Designing a minibinder against an ArnR1-like winged helix-turn-helix protein

The starting design is a helical minibinder of 78 residues, modelled against an ArnR1-like winged helix-turn-helix domain-containing protein from a Nitrososphaerota archaeon. All structures and binding effects described here are computed, not measured.

Target sequence: MIRRSKLEVFMDIMKVVAEEREMRRTRIMYKANLAWKVLNEALDSMEKRGMLQSEETPSGVFVKLTPTGKEILDRFCEVESVFVERTDAAIQLMYPTTKMNALR

Starting design: SDRELERLAERLPPEIRREVERELEREFERRGIRSRSRRRRIKRAVLEAVIAAYPLFSDPREFRRFIRDLFFIFKAVR

Folding the sequences together gives this model.
Amino acid sequence: MIRRSKLEVFMDIMKVVAEEREMRRTRIMYKANLAWKVLNEALDSMEKRGMLQSEETPSGVFVKLTPTGKEILDRFCEVESVFVERTDAAIQLMYPTTKMNALR
Amino acid sequence: SDRELERLAERLPPEIRREVERELEREFERRGIRSRSRRRRIKRAVLEAVIAAYPLFSDPREFRRFIRDLFFIFKAVR
């Protein structure tokens, strides 16, 4: 089994939470494919760093990105974007028969 | 521009700057990225991400692992 790095876990959580602006911990667990203990440890760590904000309610714990968390997510998504960016020629070498479903 | 990249890099402690630059060069070689324009875009994005994240870590050893993880995550990108 290949473990995700701490940063990978942080990024997966932030991407999932950003989809709905705020999200229950159990929903984050399923969408990020994390064990409950791993999720909660990561959420606690991210909240301590000011990346996330959570509230306990009778219906569960809801999580949202802070402004700092959103900035970090945006910056890291930009890094992902520039590393994956390719010319059309390079993309066609990788996917010559799937032009209608190109990744760009 | 190169001058803008130098200003960004100077916002980081020298040890962190050197590690980021080492990892960038390693990734450029591994991926075969030779375009000066593409190298600059990647370096800018990485520096801005590291600068934004740097204040979130109080332990330099933890931050150095974070930098290594940053480049590891992109090895697994789609």
């Amino acid at each position: 089994m290949i473990r995700r790095s701490k940063l990978e876990v942080f990024m997966d959580i932030m991407k999932v939470v950003a989809e709905e602006r705020e999200m229950r911990r159990t929903r984050i667990m399923y969408k990020a494919n994390l064990a409950w203990k791993v999720l909660n440890e990561a959420l606690d760590s991210m909240e301590k760093r000011g990346m996330l904000q959570s509230e306990e309610t009778p219906s569960g714990v809801f999580v949202k990105l802070t402004p700092t968390g959103k900035e970090i997510l945006d910056r890291f998504c930009e890094v992902e974007s520039v590393f994956v960016e390719r010319t059309d020629a390079a993309i066609q070498l990788m996917y010559p028969t799937t032009k209608m479903n190109a990744l760009r | 521009s190169d001058r803008e990249l130098e200003r960004l890099a100077e916002r980081l402690p020298p040890e962190i700057r050197r590690e980021v630059e080492r990892e960038l060069e390693r990734e450029f070689e591994r991926r075969g990225i030779r375009s000066r324009s593409r190298r600059r875009r990647i370096k800018r994005a990485v520096l801005e991400a590291v600068i934004a994240a740097y204040p979130l870590f109080s332990d330099p050893r933890e931050f150095r692992r974070f930098i290594r993880d940053l480049f590891f995550i992109f090895k697994a990108v789609r």

The binder sits mainly on its third and fourth helices. Helix 3 runs along target residues I72 to V82, while helix 4 covers target L7, E8 and M11 and reaches F76 and F83. Binder E48 forms a salt bridge with target R75, and binder E62 with target K6 and R49. Each trial mutates the best binder so far, called the parent.

What does R41N do in helix 3? It is expected to leave affinity about the same. The arginine forms a salt bridge with target E85, whereas the shorter, neutral asparagine only grazes target V82 and E85. A new bridge between binder R44 and target E78 may compensate. The parent stays.

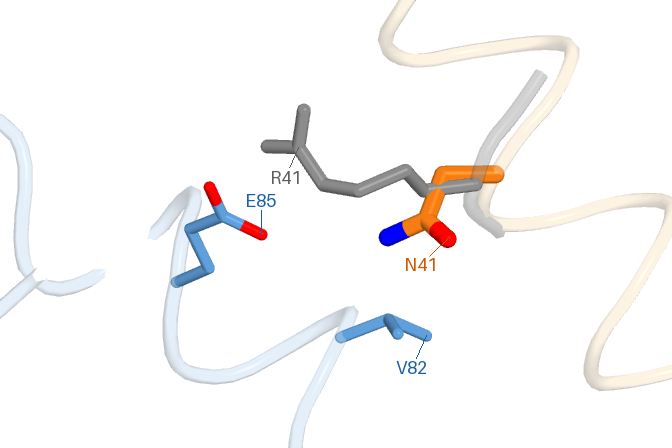
R41N beside target V82 and E85, with the old side chain gray, the new one orange and target residues blue. Throughout, dashed lines are the polar contacts of just the one model drawn; the text counts only contacts that most of the models share.

How does V77L fare in the binder's tail? Predicted affinity hardly moves, and the mutation is not kept. The longer leucine reaches target E80, which valine does not, but binder F74 loses its own contact with that residue.

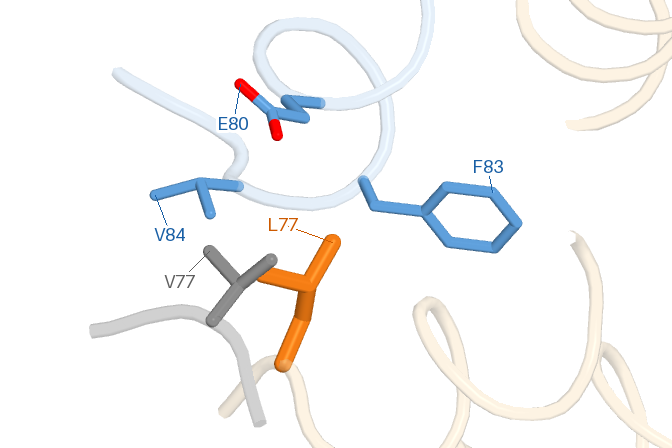
V77L with target E80, F83 and V84.

What follows from I73V in helix 4? No real change in affinity is expected, so isoleucine stays. One carbon smaller, valine still rests against target L7 and E8 but no longer reaches M11, a contact this position seems able to spare.

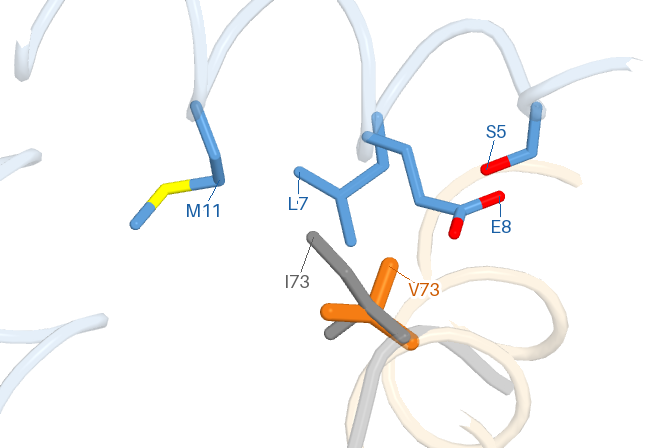
I73V with target S5, L7, E8 and M11.

What about A53H, L56T, E62L and F66L together? They are expected to reduce affinity sharply and are dropped. The variant has no reliable placement on the target. In the parent, binder A53 skims target I72 and F76, L56 lies against target M51, T68 and I72, E62 pairs with target K6 and R49, and F66 touches target L7 and F76. Crowding, lost packing or lost charge could each be responsible.

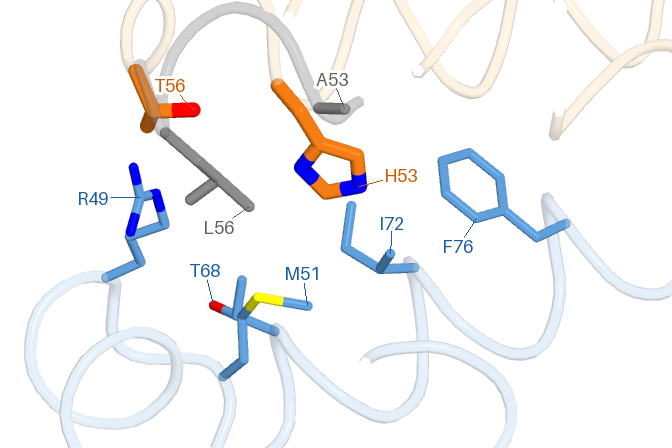
L56T and A53H laid onto the parent's pose, with target R49, M51, T68, I72 and F76.

How do E48L, F66G, F72A and F74V combine? Affinity is predicted to hold level, and the parent stays. Binder L48 lies along target R75 without the former salt bridge. In helix 4, G66 only brushes target L7, A72 lets go of target E8, and V74 keeps target F83 but loses V79 and E80. New contacts from binder E27 to target F83 and binder V77 to target E80 may offset the loss of three aromatic rings.

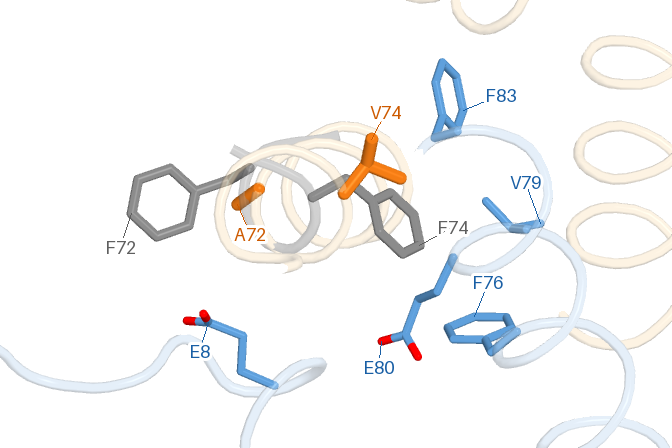
F74V and F72A with target E8, F76, V79, E80 and F83.

What happens with A49K, in the middle of helix 3? It is expected to reduce affinity greatly and is discarded. The alanine nestles against target R75 and F76, but with lysine no dependable complex emerges. A positive charge probably suits neither the neighboring arginine nor the nonpolar ring.

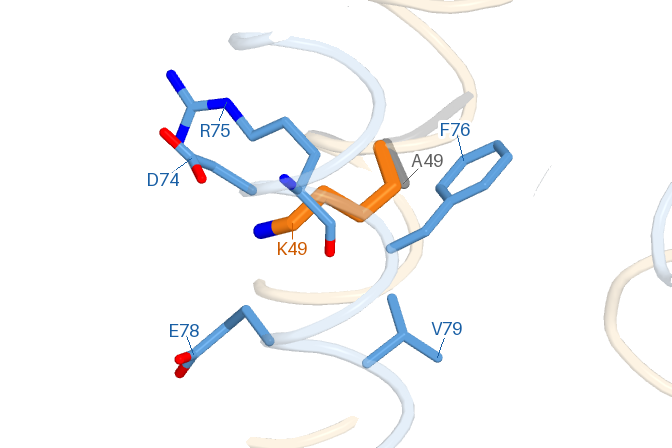
A49K laid onto the parent's pose, with target D74, R75, F76, E78 and V79.

Does E62D make a difference in helix 4? Expected affinity is essentially unchanged, and glutamate stays. Aspartate makes the same salt bridges with target K6 and R49, suggesting that either length of acidic side chain serves here.

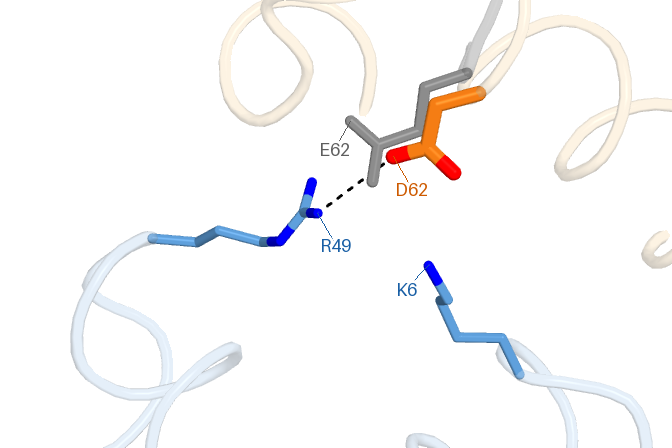
E62D with target K6 and R49.

And R78N, at the binder's C-terminus? This is predicted to be neutral and is not adopted. The arginine has no lasting hold on the target, and asparagine comes only into faint contact with target R86.

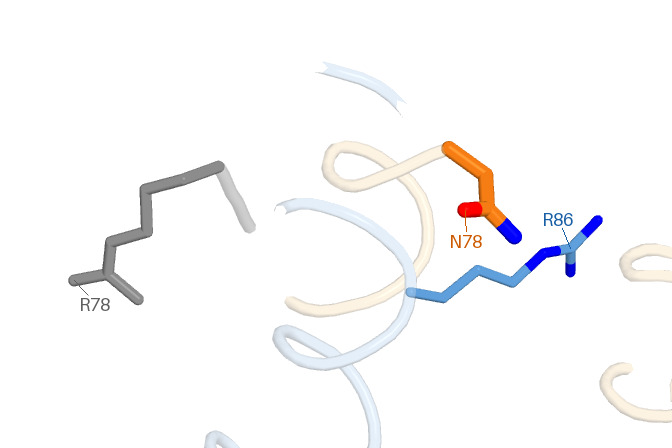
R78N near target R86, with the old binder laid onto the new pose.

What comes of F66M in helix 4? It is expected to enhance affinity and joins the parent. Phenylalanine touches target L7 and F76, while methionine settles against target K6, L7 and F10. Binder F57 also gains target F10 and binder E27 gains target F83, although binder A45 and D69 lose target V82 and L7, respectively. The flexible, nonpolar chain may fit this particular parent better than a rigid ring.

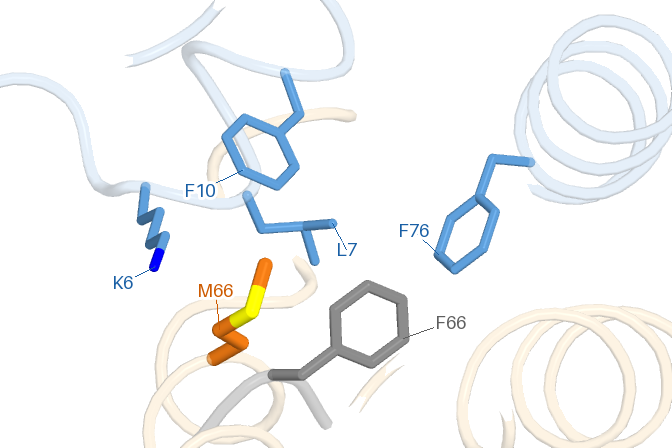
F66M with target K6, L7, F10 and F76.

How does A49F compare? It is expected to enhance affinity and is carried forward. The ring keeps alanine's contacts with target R75 and F76 and extends to M11. Binder D69 regains target L7, while binder E27 and I33 leave target F83 and binder A53 leaves target F76. Phenylalanine plausibly fills nonpolar space that alanine leaves open, without bringing in lysine's charge.

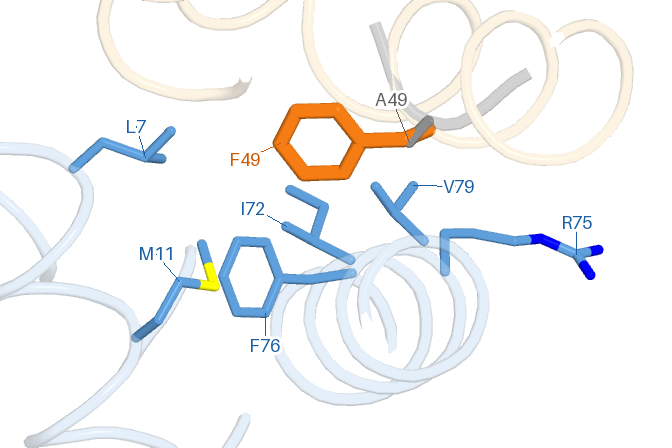
A49F with target L7, M11, I72, R75, F76 and V79.

What is the effect of E10D in helix 1? Computed affinity stays about level, as neither side chain makes steady contact with the target. The parent is retained.

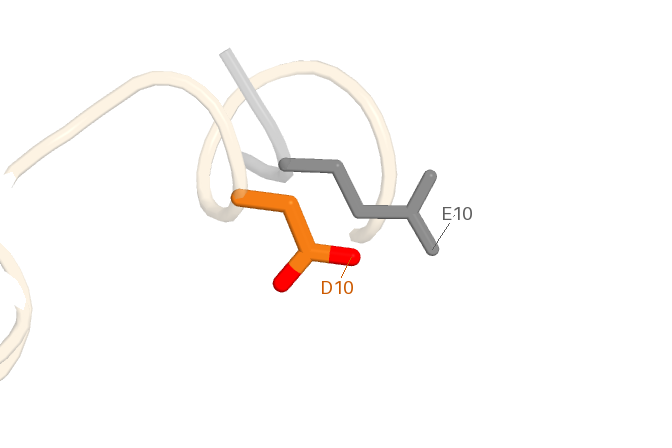
E10D, with no target residue close enough to draw.

Where do A45E, E48L, F74V and V77L lead? The set is expected to enhance affinity, and all four enter the parent. Binder E45 keeps alanine's contacts with target E78, V79 and V82, despite bringing a like charge near E78. Binder L48 touches target R75 without a salt bridge, V74 gives up target F76, V79 and E80 but holds F83, and L77 adds target E80 to its contact with V84. Binder R31 and R38 gain hydrogen bonds to the target backbone at F83 and E85, respectively, and binder V46 reaches target F83. A smaller residue at binder position 74 may let this end seat differently, but no mutation can take the credit alone.

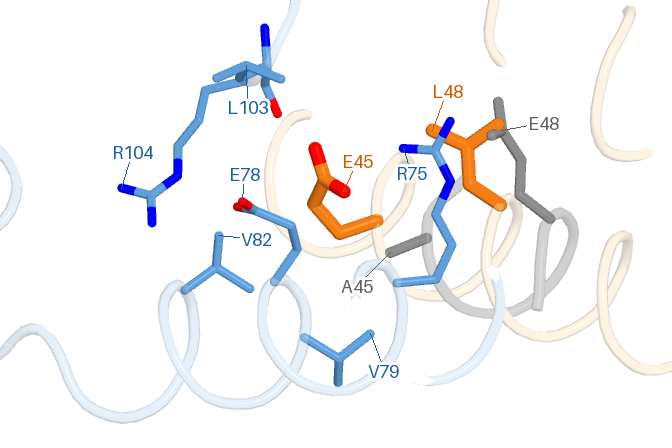
A45E and E48L with target R75, E78, V79, V82, L103 and R104.

What does F49H bring? It is expected to reduce affinity by a wide margin, so phenylalanine stays. In this parent its ring contacts target L7, M11, R75 and F76, whereas the histidine variant cannot be placed with confidence. Taken with alanine and lysine, this suggests that the site needs a nonpolar side chain, and that a polar ring is no substitute.

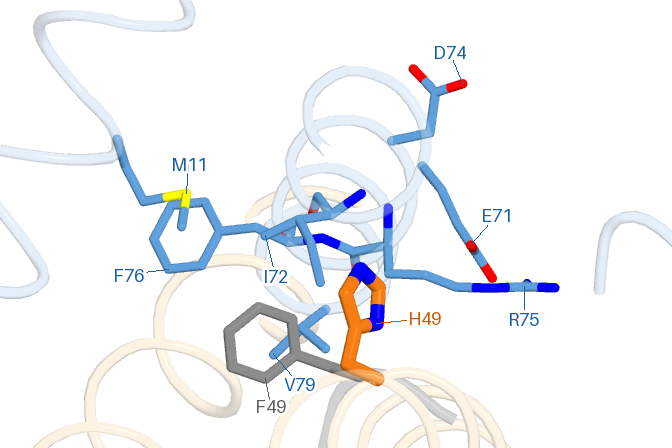
F49H laid onto the parent's pose, with target M11, E71, I72, D74, R75, F76 and V79.

How do L24V, L48V, L56S and D69Y play out? A large drop in affinity is predicted, and none is kept. The binding geometry becomes uncertain. In the parent, binder L24 grazes target F83, L48 lies on target R75, and D69 meets target S5 and L7. Binder L56 covers target M51, T68 and I72, with its backbone hydrogen-bonded to target R49. Small, polar serine would cover that patch poorly, though the other mutations may contribute.

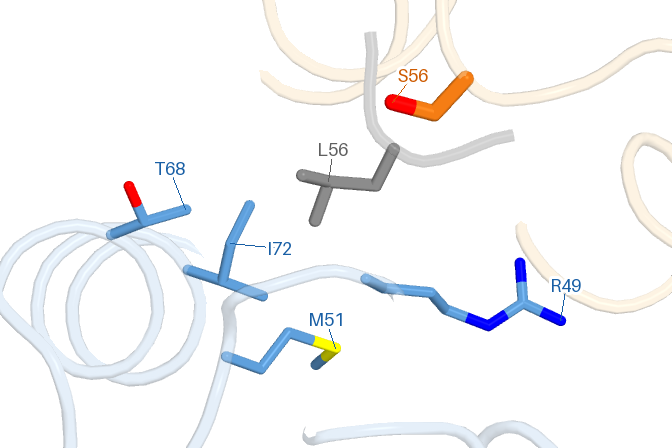
L56S laid onto the parent's pose, with target R49, M51, T68 and I72.

What about R41L in helix 3? Little change in affinity is expected, and arginine stays. Leucine keeps target V82 and trades the salt bridge with target E85 for nonpolar contacts with target Y95 and L103. Binder R78 takes up a bridge to target E85, while binder R38 loses its hydrogen bond there. As with asparagine, the original bridge appears replaceable.

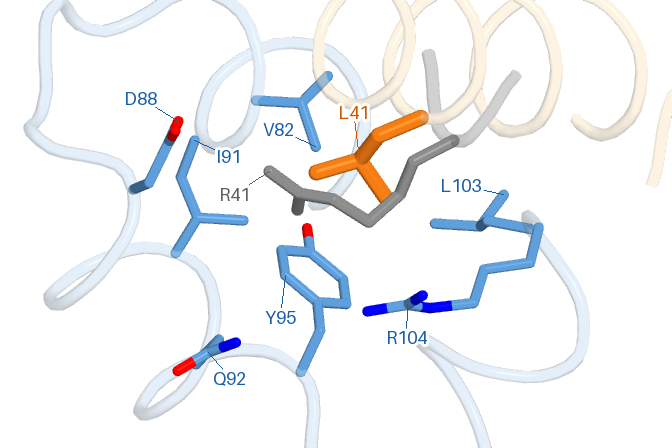
R41L with target V82, D88, I91, Q92, Y95, L103 and R104.

What happens when M66F restores the starting residue? Affinity is predicted to stay much the same, so methionine remains. Both side chains now touch only target L7, and binder F49 adds target V79. Methionine's earlier advantage may therefore depend on the surrounding residues.

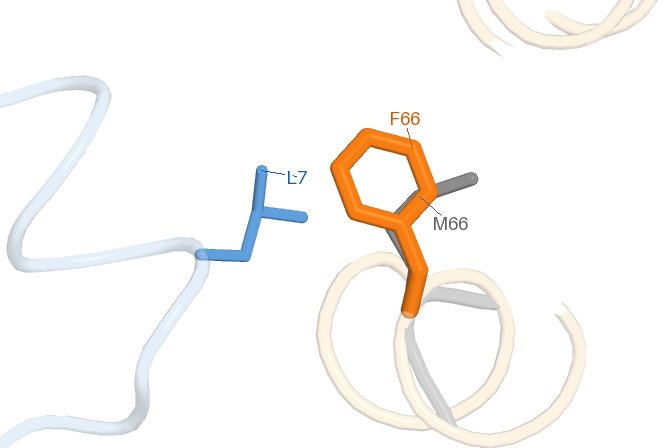
M66F beside target L7.

How does R31Y fare in helix 2? It is expected to reduce affinity steeply and is set aside. Arginine lies against target F83 and hydrogen-bonds to its backbone, while tyrosine makes no sustained contact. Binder F49 also exchanges target M11 for V79. The long arginine probably secures this end of the target helix in a way the stiff ring cannot.

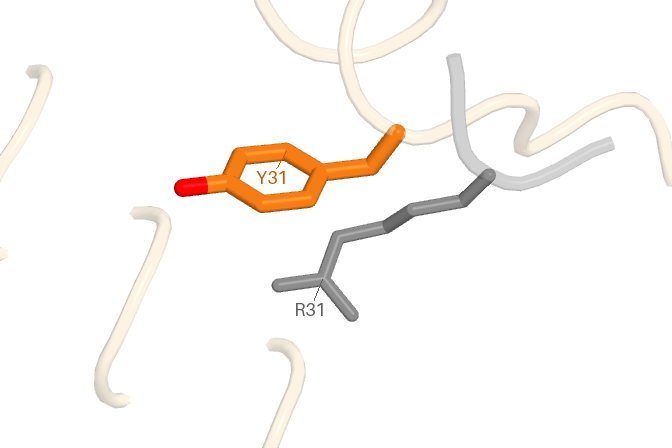
R31Y with the old binder laid onto the new pose and no target residue close enough to draw.

What do R31K, L56H, E62F and D69Q do together? They are expected to reduce affinity, and the parent stands. Binder K31 touches target F83 but loses the hydrogen bond. Binder H56 keeps target T68 and adds a hydrogen bond to the backbone of target R49, but loses target M51 and I72. Binder F62 meets target K6 and R49 without salt bridges, and Q69 keeps target S5 and L7 while adding a hydrogen bond to the L7 backbone. Binder F49 gains target V79, and binder F57 gains target F10 and M51. The gains apparently fall short of the losses, whose individual costs cannot be separated.

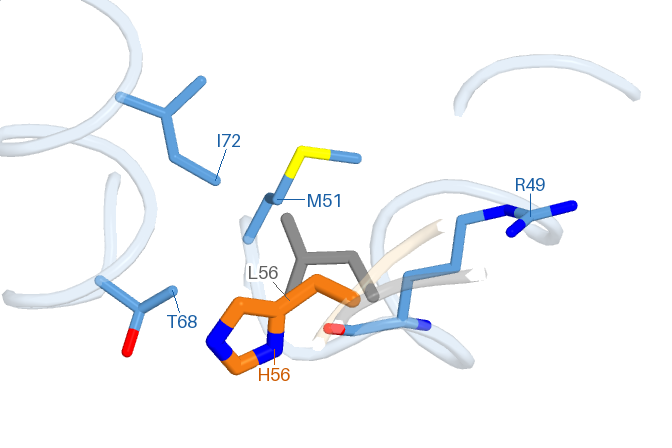
L56H with target R49, M51, T68 and I72.

What results from R44Y, L48V, F57Y and I73M? The combination is expected to reduce affinity markedly and is not kept. No trustworthy bound arrangement is found. In the parent, binder R44 has no steady partner, L48 rests on target R75, F57 on target R49, and I73 on target L7, E8 and F76. These contacts do not single out a cause.

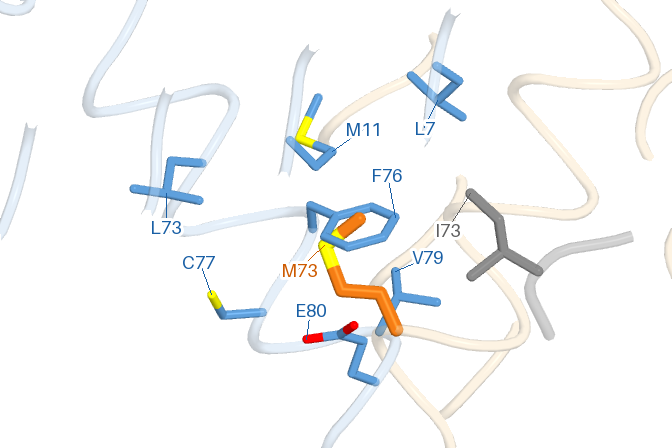
I73M laid onto the parent's pose, with target L7, M11, L73, F76, C77, V79 and E80.

The best design overall carries A45E, E48L, A49F, F66M, F74V and V77L. Its interface is modelled with confidence, and its predicted affinity is far above that of the starting design.

Final design: SDRELERLAERLPPEIRREVERELEREFERRGIRSRSRRRRIKREVLLFVIAAYPLFSDPREFRRMIRDLFFIVKALR

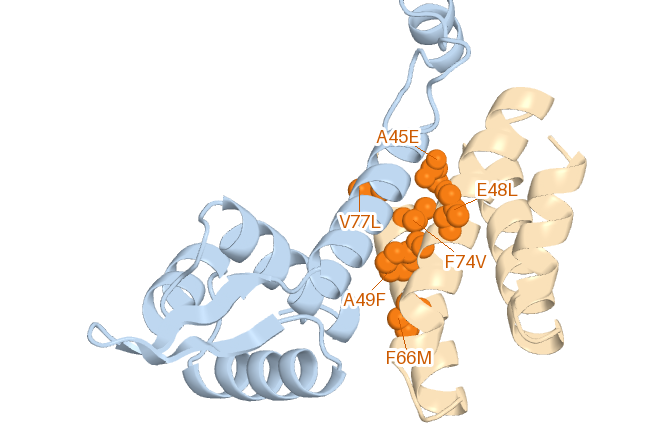
The final complex, with the target pale blue, the binder pale orange and side chains that differ from the start as orange spheres.

For this target, the predictions favor a nonpolar center held by polar contacts at its edges. The clearest preferences are phenylalanine at binder position 49, against target L7, M11, R75 and F76, and arginine at binder position 31, bonded to the backbone of target F83. They also support leucine at binder position 56, over target M51, T68 and I72, and an acidic residue at binder position 62, facing target K6 and R49, although these were lost only alongside other mutations.

Nonpolar binder residues at 66 and 73 suit target L7, with methionine's advantage at 66 depending on context. Binder E45, L48, V74 and L77 are favored as a group, while binder positions 10, 41 and 78 tolerate the changes tried. The predictions argue against lysine or histidine at binder position 49 and tyrosine at 31. With less certainty, they also discourage polar residues at binder position 56 and valine at 48.